The starting design is a 68-residue minibinder of three helices, modelled against cofilin, an actin-binding protein, from Paracoccidioides.

Target: MGFCQEAMRAIGDKTSPSLPLDAASTKALERLRGIDPKDRLKFVIFRITGRKKESHEIVVDVESAQGDYEEFREKLLEAKDEDGNHPGPRYGVFSGEFDLGSDGKRNKIALISWVPEGCHVFYSMLYGSALSDFKKLVNPQVTIQTDDKAALEWKEFEVACIGKQRG

Starting design: SLEIIRRIVEDAVREEARRAREQGDRNLDLEAIEESAREVFAEHGMDPDNLSPEEAKVFRVTFRRAIQ

Predicted complex (target, then binder):
């Protein structure tokens, strides 16, 4: 997995990620962070695939250059496991613009680790375990780990990204 | 009971975390955790493939806390 080695070097690591990204996932992260308006993505949703530890790989599930938050949210909520019979976890990455009042408008990259109710617990282990290393690759301003649909509502997501009502 | 699930998850993660730390391995062996947990679930007559929503939530929250 040549990309996994390059991603490790890019983040300056002796603490390597455990899961490789396929070529499309690498490109999607570059496009999410890129400045080229012809190539830039608004959001990407990733899933972990493979049947055994040695074959697990992070892949693109959905990517969108023009989608809004509601499309992103709907894609997370409709996600299924590999068999298609149960809700499936996902990593969602959204590039949003937020009005911070006197601080002006800021673009923020948000990572959502979505672990829905009804997913198999061993899948939840997989996504929970891989999150820390995946965060290092994404380098988001905000991370939300949730099993609650209410946390995905725009109002709650916006509060999490702005930080004013934290506490 | 829910306490049995919590203990199974905590013990399986702690054991594997100790192995990983001692061997200089950054990565938890999730297959080892799953195998260990399945054995203990079976000893209690429980099937981790058919947990109730409440049981599954305890599993997820406990695992998340344990790997912090």
């Amino acid at each position: 997995m040549g990309f996994c080695q390059e991603a490790m070097r890019a983040i300056g690591d002796k603490t390597s990620p455990s899961l490789p990204l396929d070529a499309a996932s690498t490109k999607a992260l570059e496009r999410l962070r890129g400045i080229d308006p012809k190539d830039r993505l608004k959001f990407v949703i990733f899933r972990i695939t493979g049947r055994k530890k040695e074959s697990h790989e992070i892949v693109v599930d959905v990517e969108s250059a023009q989608g809004d938050y509601e499309e992103f949210r709907e894609k997370l909520l409709e996600a299924k496991d590999e068999d298609g019979n149960h809700p499936g976890p996902r990593y969602g990455v959204f590039s949003g613009e937020f009005d911070l009042g006197s601080d002006g408008k800021r673009n923020k990259i948000a990572l959502i680790s979505w672990v829905p109710e009804g997913c198999h617990v061993f899948y939840s282990m997989l996504y929970g375990s891989a999150l820390s290393d995946f965060k290092k690759l994404v380098n988001p301003q905000v991370t939300i780990q949730t099993d609650d649909k209410a946390a995905l509502e725009w109002k709650e997501f916006e509060v999490a990204c702005i930080g004013k009502q934290r506490g | 009971s829910l306490e049995i699930i919590r203990r199974i998850v905590e013990d399986a993660v702690r054991e594997e975390a100790r192995r990983a730390r001692e061997q200089g391995d950054r990565n938890l062996d999730l297959e080892a955790i799953e195998e260990s947990a399945r054995e203990v679930f079976a000893e209690h007559g429980m099937d981790p493939d058919n947990l109730s929503p409440e049981e599954a939530k305890v599993f997820r929250v406990t695992f998340r806390r344990a790997i912090q």

The binder's second and third helices straddle the target helix bearing Val121, Phe122 and Met125, while its loops reach toward the target's Ser16 and His120. All structures and binding outcomes here are computed, and none has been measured. Each variant is compared with the template, the best design so far.

Binder Ile33 rests on target Met125, and binder Phe59 covers target Val121, Phe122 and Met125. Does predicted binding survive I33S with F59Y intact?

No, it weakens sharply, and no reliable pose emerges. Both changes bring hydroxyls to a greasy patch, probably at a cost, though their effects cannot be separated.

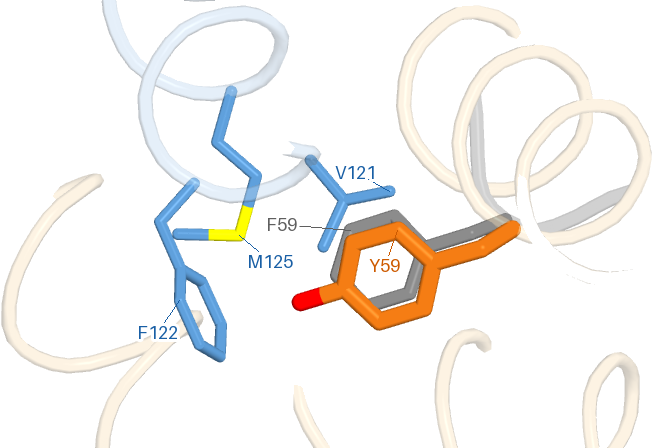
F59Y beside target Val121, Phe122 and Met125, with the old side chain gray, the new one orange and target residues blue. Each close-up shows one of several predicted models, with close polar atoms joined by dashes; only those that persist from model to model count as bonds in the text.

In the binder, loop residue Asp29 grazes target Lys53, and second-helix Arg38 lies against target Phe122. How would D29S with R38E change modelled engagement?

It weakens engagement. Glu38 keeps the Phe122 contact and forms a salt bridge with target Lys52, but Ser29 makes no lasting contact. Binder Arg26 loses its bridge to target Asp133, and binder Leu30 leaves target Ser129, losses that may outweigh the new charge pair.

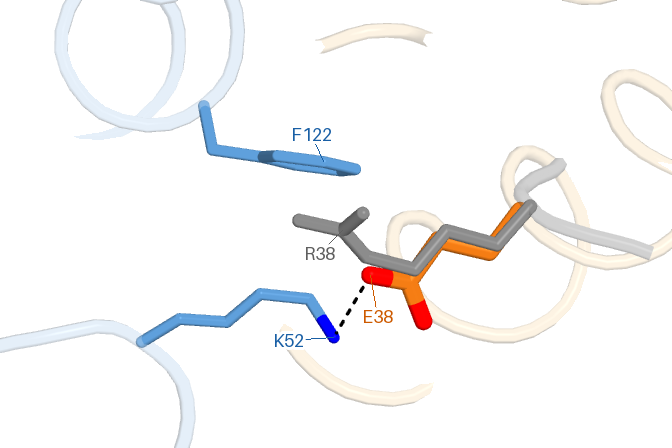
R38E with target Lys52 and Phe122.

On the binder's third helix, Lys57 brushes target Asp147, while Arg60 forms a salt bridge with it and leans on both it and target Ser124. Is predicted binding stronger or weaker with K57L and R60K?

Weaker. Leu57 still only brushes Asp147. Lys60 keeps the bridge and the Ser124 contact but stops packing against Asp147, and binder Arg26 loses its bridge. Arginine's broad, flat tip may fit better, or the lost charge at 57 may matter.

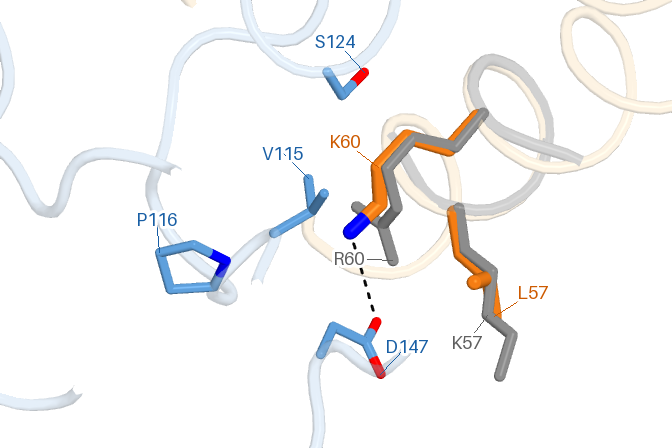
R60K and K57L near target Ser124 and Asp147.

Binder Pro53, early in the third helix, meets target Glu117, and binder Phe59 sits on the greasy patch. Does modelled binding hold up under P53Q with F59L?

No, it falls steeply, leaving no dependable pose. Leucine may cover the patch less fully than a ring, and losing proline's rigidity could also contribute.

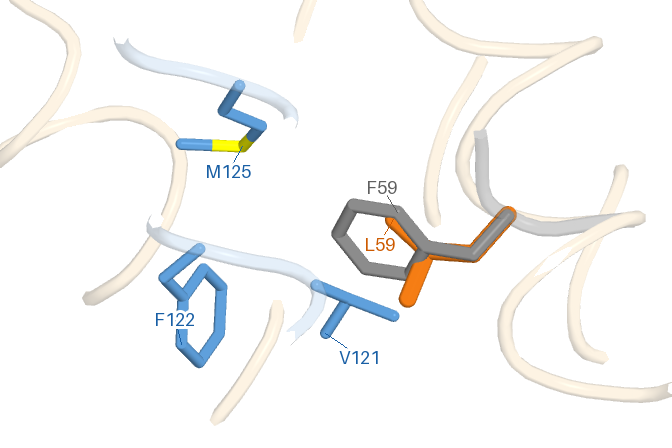
F59L against target Val121, Phe122 and Met125.

Binder Val13 and Ser36, in the first and second helices, have no regular contact with the target. What would V13T with S36G do to predicted engagement?

It strengthens engagement, and this variant becomes the template. Neither new residue holds a target contact either, so the contacts do not explain the gain.

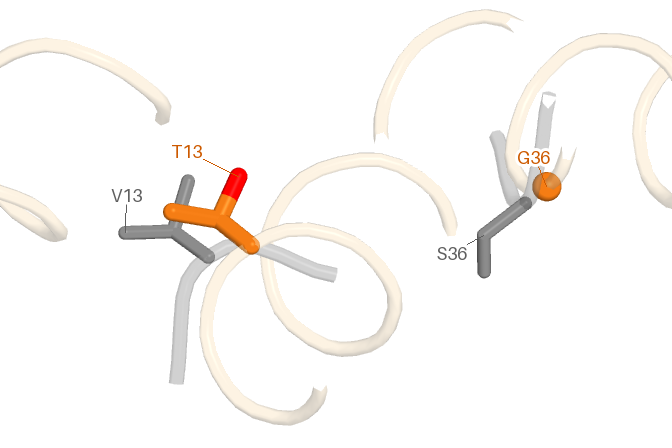
V13T and S36G, with no target residue close enough to draw.

Further along the third helix, binder Phe63 lies over target Met125 and Ser129, and binder Arg64 against target Gln145. Pick the word for predicted binding with F63Q and R64K: stronger or weaker?

Weaker, by a wide margin, with no convincing pose. A polar amide is probably poor cover for methionine, although the lysine may share the blame.

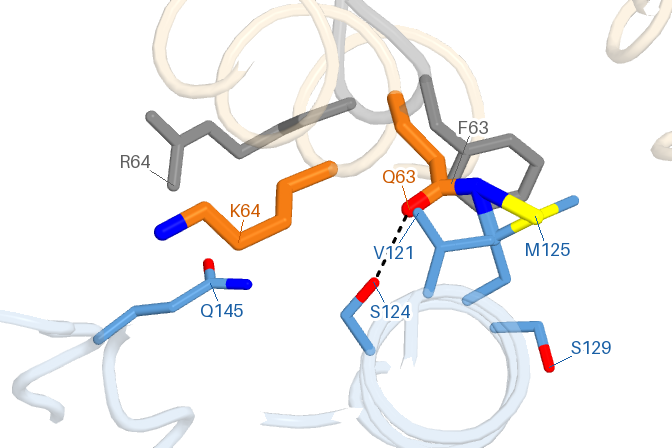
F63Q and R64K near target Met125, Ser129 and Gln145.

Binder Glu34, in the second helix, presses on target Phe122, and binder Leu51, in a loop, on target Val121. Does computed binding come through E34A with L51I intact?

No, it drops heavily, and the pose becomes uncertain. Alanine lacks the carbon stretch that glutamate lays against the ring, while isoleucine's earlier branching may disturb the loop.

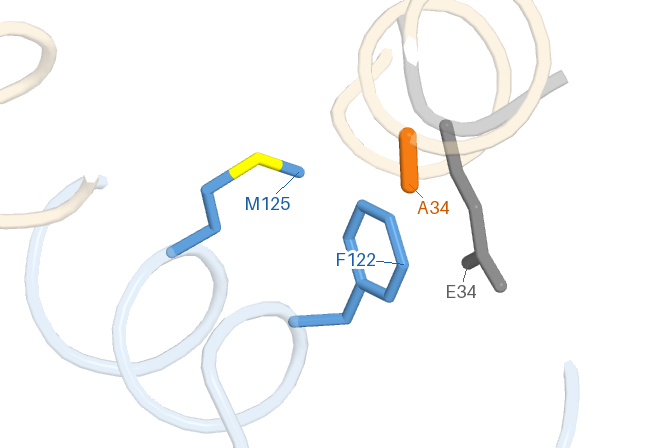
E34A beside target Phe122 and Met125.

Binder Asn27 skims the target's Ser16, Pro17 and Ser18 loop, and binder Arg38 adjoins target Phe122. How would N27M with R38L alter predicted engagement?

It weakens engagement greatly. Met27 only grazes Pro17, Leu38 still meets Phe122, and binder Asp49 stops packing against target His120. These modest differences hardly account for so large a fall.

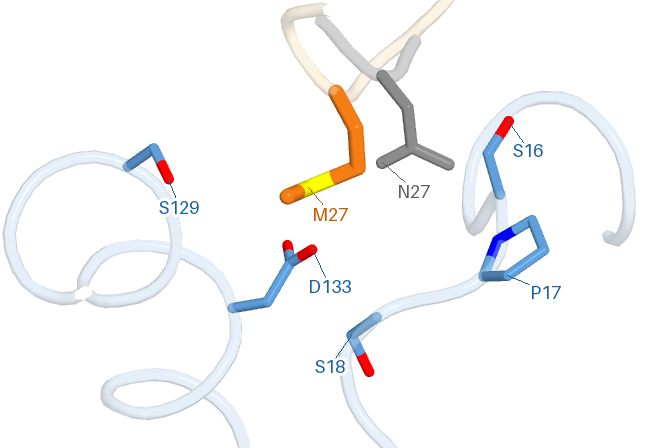
N27M near target Ser16, Pro17 and Ser18.

With binder Asn27 beside that loop and binder Phe63 on target Met125 and Ser129, is modelled binding stronger or weaker after N27L and F63Y?

Weaker. Leu27 merely brushes target Asp133. Tyr63 stays on Met125 and trades packing against Ser129 for a hydrogen bond, which may not repay taking the hydroxyl out of water. The leucine could equally be responsible.

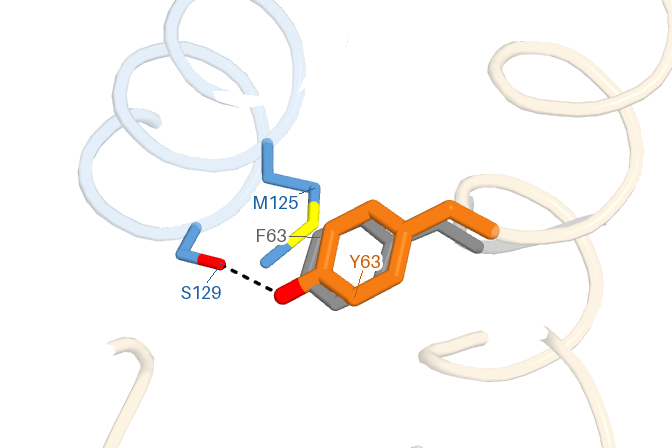
F63Y with target Met125 and Ser129.

Binder Arg60 touches target Ser124 and pairs with target Asp147, while binder Arg64 rests on target Gln145. Does predicted binding survive R60F with R64V?

No, it weakens severely, and no credible pose remains. Hydrophobic side chains probably suit this polar edge badly, and phenylalanine cannot replace the salt bridge.

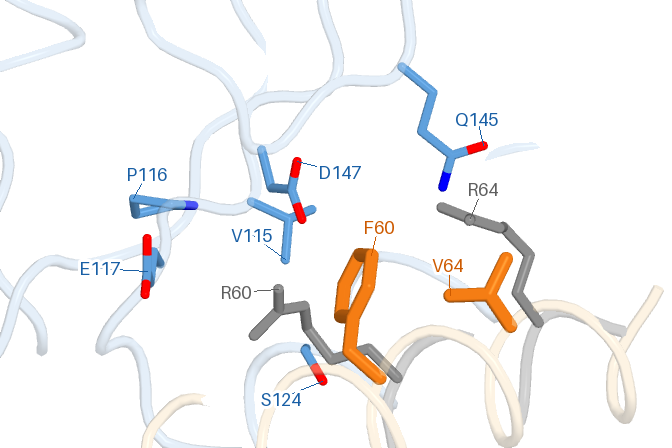
R60F and R64V near target Ser124, Gln145 and Asp147.

Binder loop residue Leu28 just reaches target Lys53, and binder Phe59 spans target Val121, Phe122 and Met125. How would L28R with F59L affect modelled engagement?

It weakens engagement drastically, again without a reliable pose. Arg28 might repel Lys53, but F59L has now fared badly with different partners, which suggests, without proving, that the ring matters.

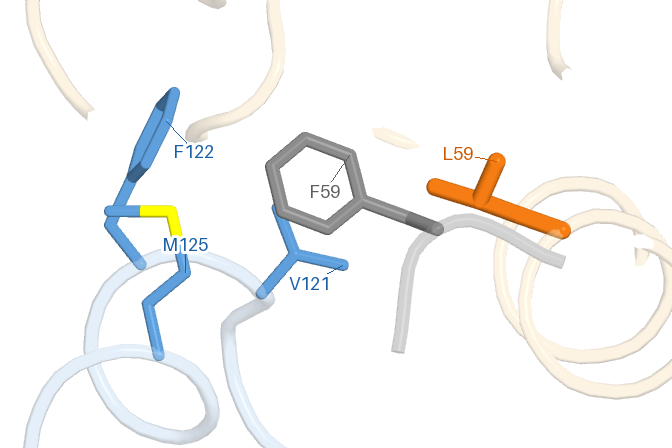
F59L beside target Val121, Phe122 and Met125.

In this template, binder Pro53 only grazes target Glu117, while binder Phe63 covers target Met125 and Ser129. Which describes predicted binding with P53H and F63I: stronger or weaker?

Much weaker, with no trustworthy pose. Isoleucine is hydrophobic but shorter and not flat, so shape may count at 63. The histidine's share is unknown.

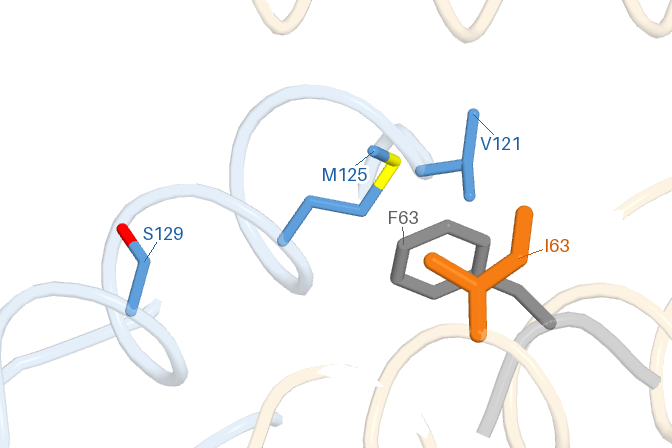
F63I near target Val121, Met125 and Ser129.

On the second helix, binder Leu30 contacts target Met125, Leu126 and Ser129. Binder Glu31 hydrogen-bonds to the backbone of target Lys53, near the like-charged target Glu54. Does computed binding survive L30A with E31D intact?

Yes, about intact, though the template stays as it is. The pose shifts, with Ala30 still on Met125 and Leu126. Asp31 keeps the backbone bond, packs against target Lys52 and Lys53, and hydrogen-bonds to target His56. Binder Asn27 bonds to target Asp133 and binder Ala37 meets target Phe122, while binder Phe63 leaves Ser129. Gains and losses seem to cancel.

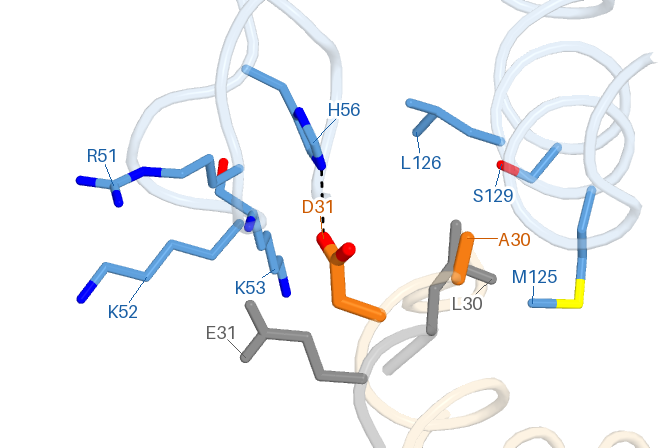
E31D and L30A near target Lys52, Lys53, His56, Met125 and Leu126.

Binder Asp29 lightly touches target Lys53, and binder Glu34 lies on target Phe122. How would D29G with E34K change predicted engagement?

It weakens engagement markedly, and the pose is in doubt. Together the changes make the binder more positive near a lysine-rich target loop, plausibly causing repulsion, and glycine may loosen the binder's own loop.

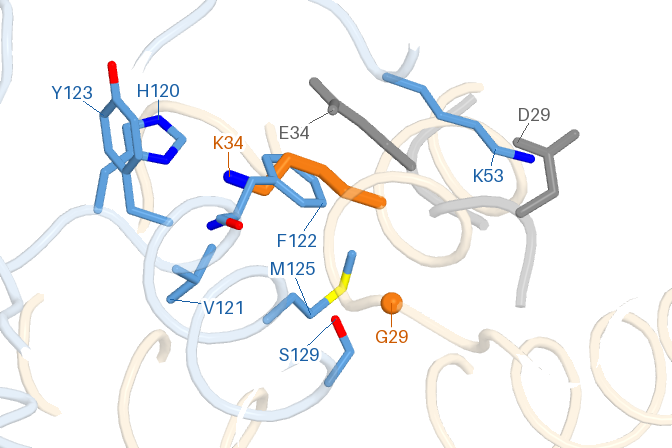
E34K and D29G near target Lys53 and Phe122.

Binder Pro48, in a loop, rests on target Phe122, and binder Ala56, in the third helix, scarcely reaches target Val121. Stronger or weaker: what is predicted for binding with P48I and A56K?

Stronger, and this becomes the template. In a shifted pose, both new residues pack against Val121, and Lys56 hydrogen-bonds to the backbone of target Gly118 and Cys119. Lysine likely suits this spot because its stem is greasy and its tip can reach backbone oxygens, though either change could drive the gain. Binder Asp25 now pairs with target Lys53, binder Arg19 nears that same lysine, and binder Glu31 loses its backbone bond there.

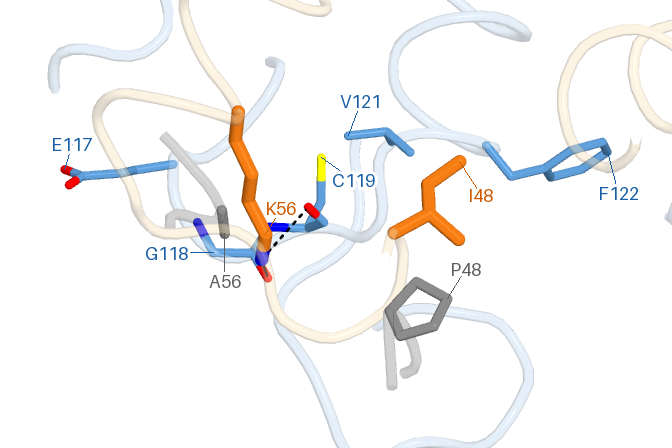
A56K and P48I near target Gly118, Cys119, Val121 and Phe122.

Binder Asp25, in a loop, holds that salt bridge to target Lys53, while second-helix Ala37 has no steady partner on the target. Does predicted binding survive D25A with A37I intact?

Yes, and it improves, making this the template. Neither new residue keeps a target contact. However, binder Glu31 regains its backbone bond and packs against Lys53, binder Glu34 settles against target Lys52, and binder Arg19 no longer crowds Lys53. The benefit appears indirect, perhaps a better seating of the second helix.

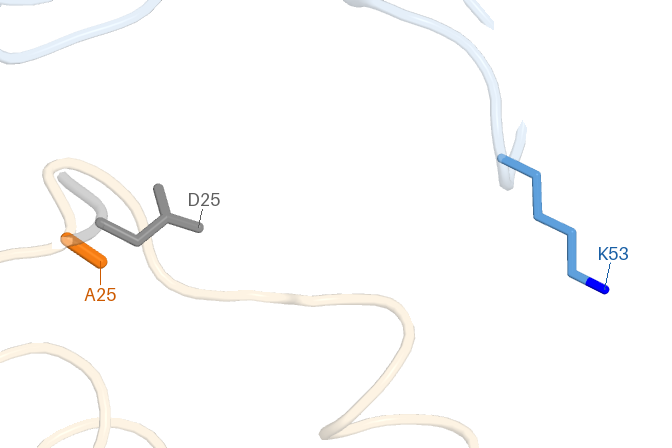
D25A with target Lys53.

Binder Asn27 brushes target Pro17 and Ser18, and binder Ile48 sits on target Val121. How would N27I with I48V change modelled engagement?

It weakens engagement. Ile27 packs against Pro17 and Ser18, and Val48 moves to target Phe122. Binder Glu31 leaves Phe122 and nears the like-charged target Glu54, while binder Glu34 loses its packing and salt bridge with target Lys52. Those losses may outweigh the added contact.

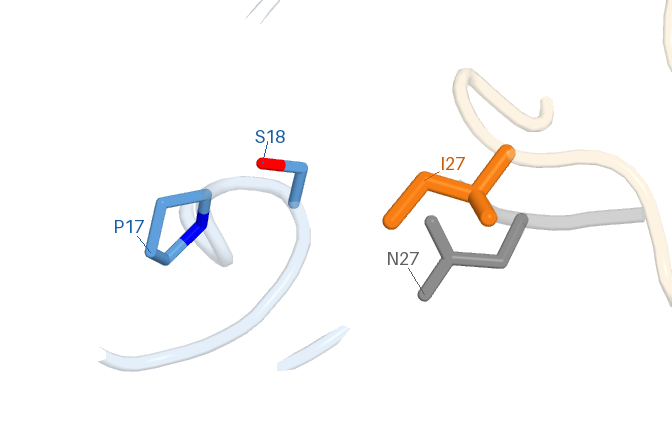
N27I with target Pro17 and Ser18.

The best design overall carries V13T, D25A, S36G, A37I, P48I and A56K. It is predicted to bind far better than the start, with a confidently modelled interface.

Final design: SLEIIRRIVEDATREEARRAREQGARNLDLEAIEEGIREVFAEHGMDIDNLSPEEKKVFRVTFRRAIQ

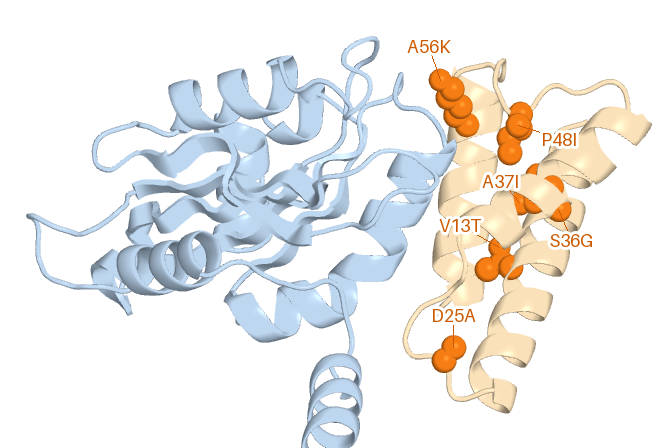
The final complex, with the target pale blue, the binder pale orange and side chains that differ from the start as orange spheres.

Because changes came in pairs, preferences at single positions remain inferences. The predictions favor hydrophobic cover for target Val121 and Met125: phenylalanine at binder positions 59 and 63, supported by isoleucine at 33 and 48. Position 30 tolerates alanine, at least alongside Asp31.

Around that core, they favor acidic binder residues at 31 and 34 facing target Lys52, Lys53 and Phe122, lysine at 56 reaching the backbone of target Gly118 and Cys119, and arginine at 60 and 64 meeting target Asp147 and Gln145. Binder Lys57 also pairs with Asp147, and binder Asp49 bonds to target His120.

They disfavor variants that shrink the core rings or make them polar, strip the third helix's positive charges, replace Glu34 with alanine or lysine, or put hydrophobic residues at 27. An added salt bridge or hydrogen bond does not guarantee better predicted binding, so judge each by what happens across the whole interface.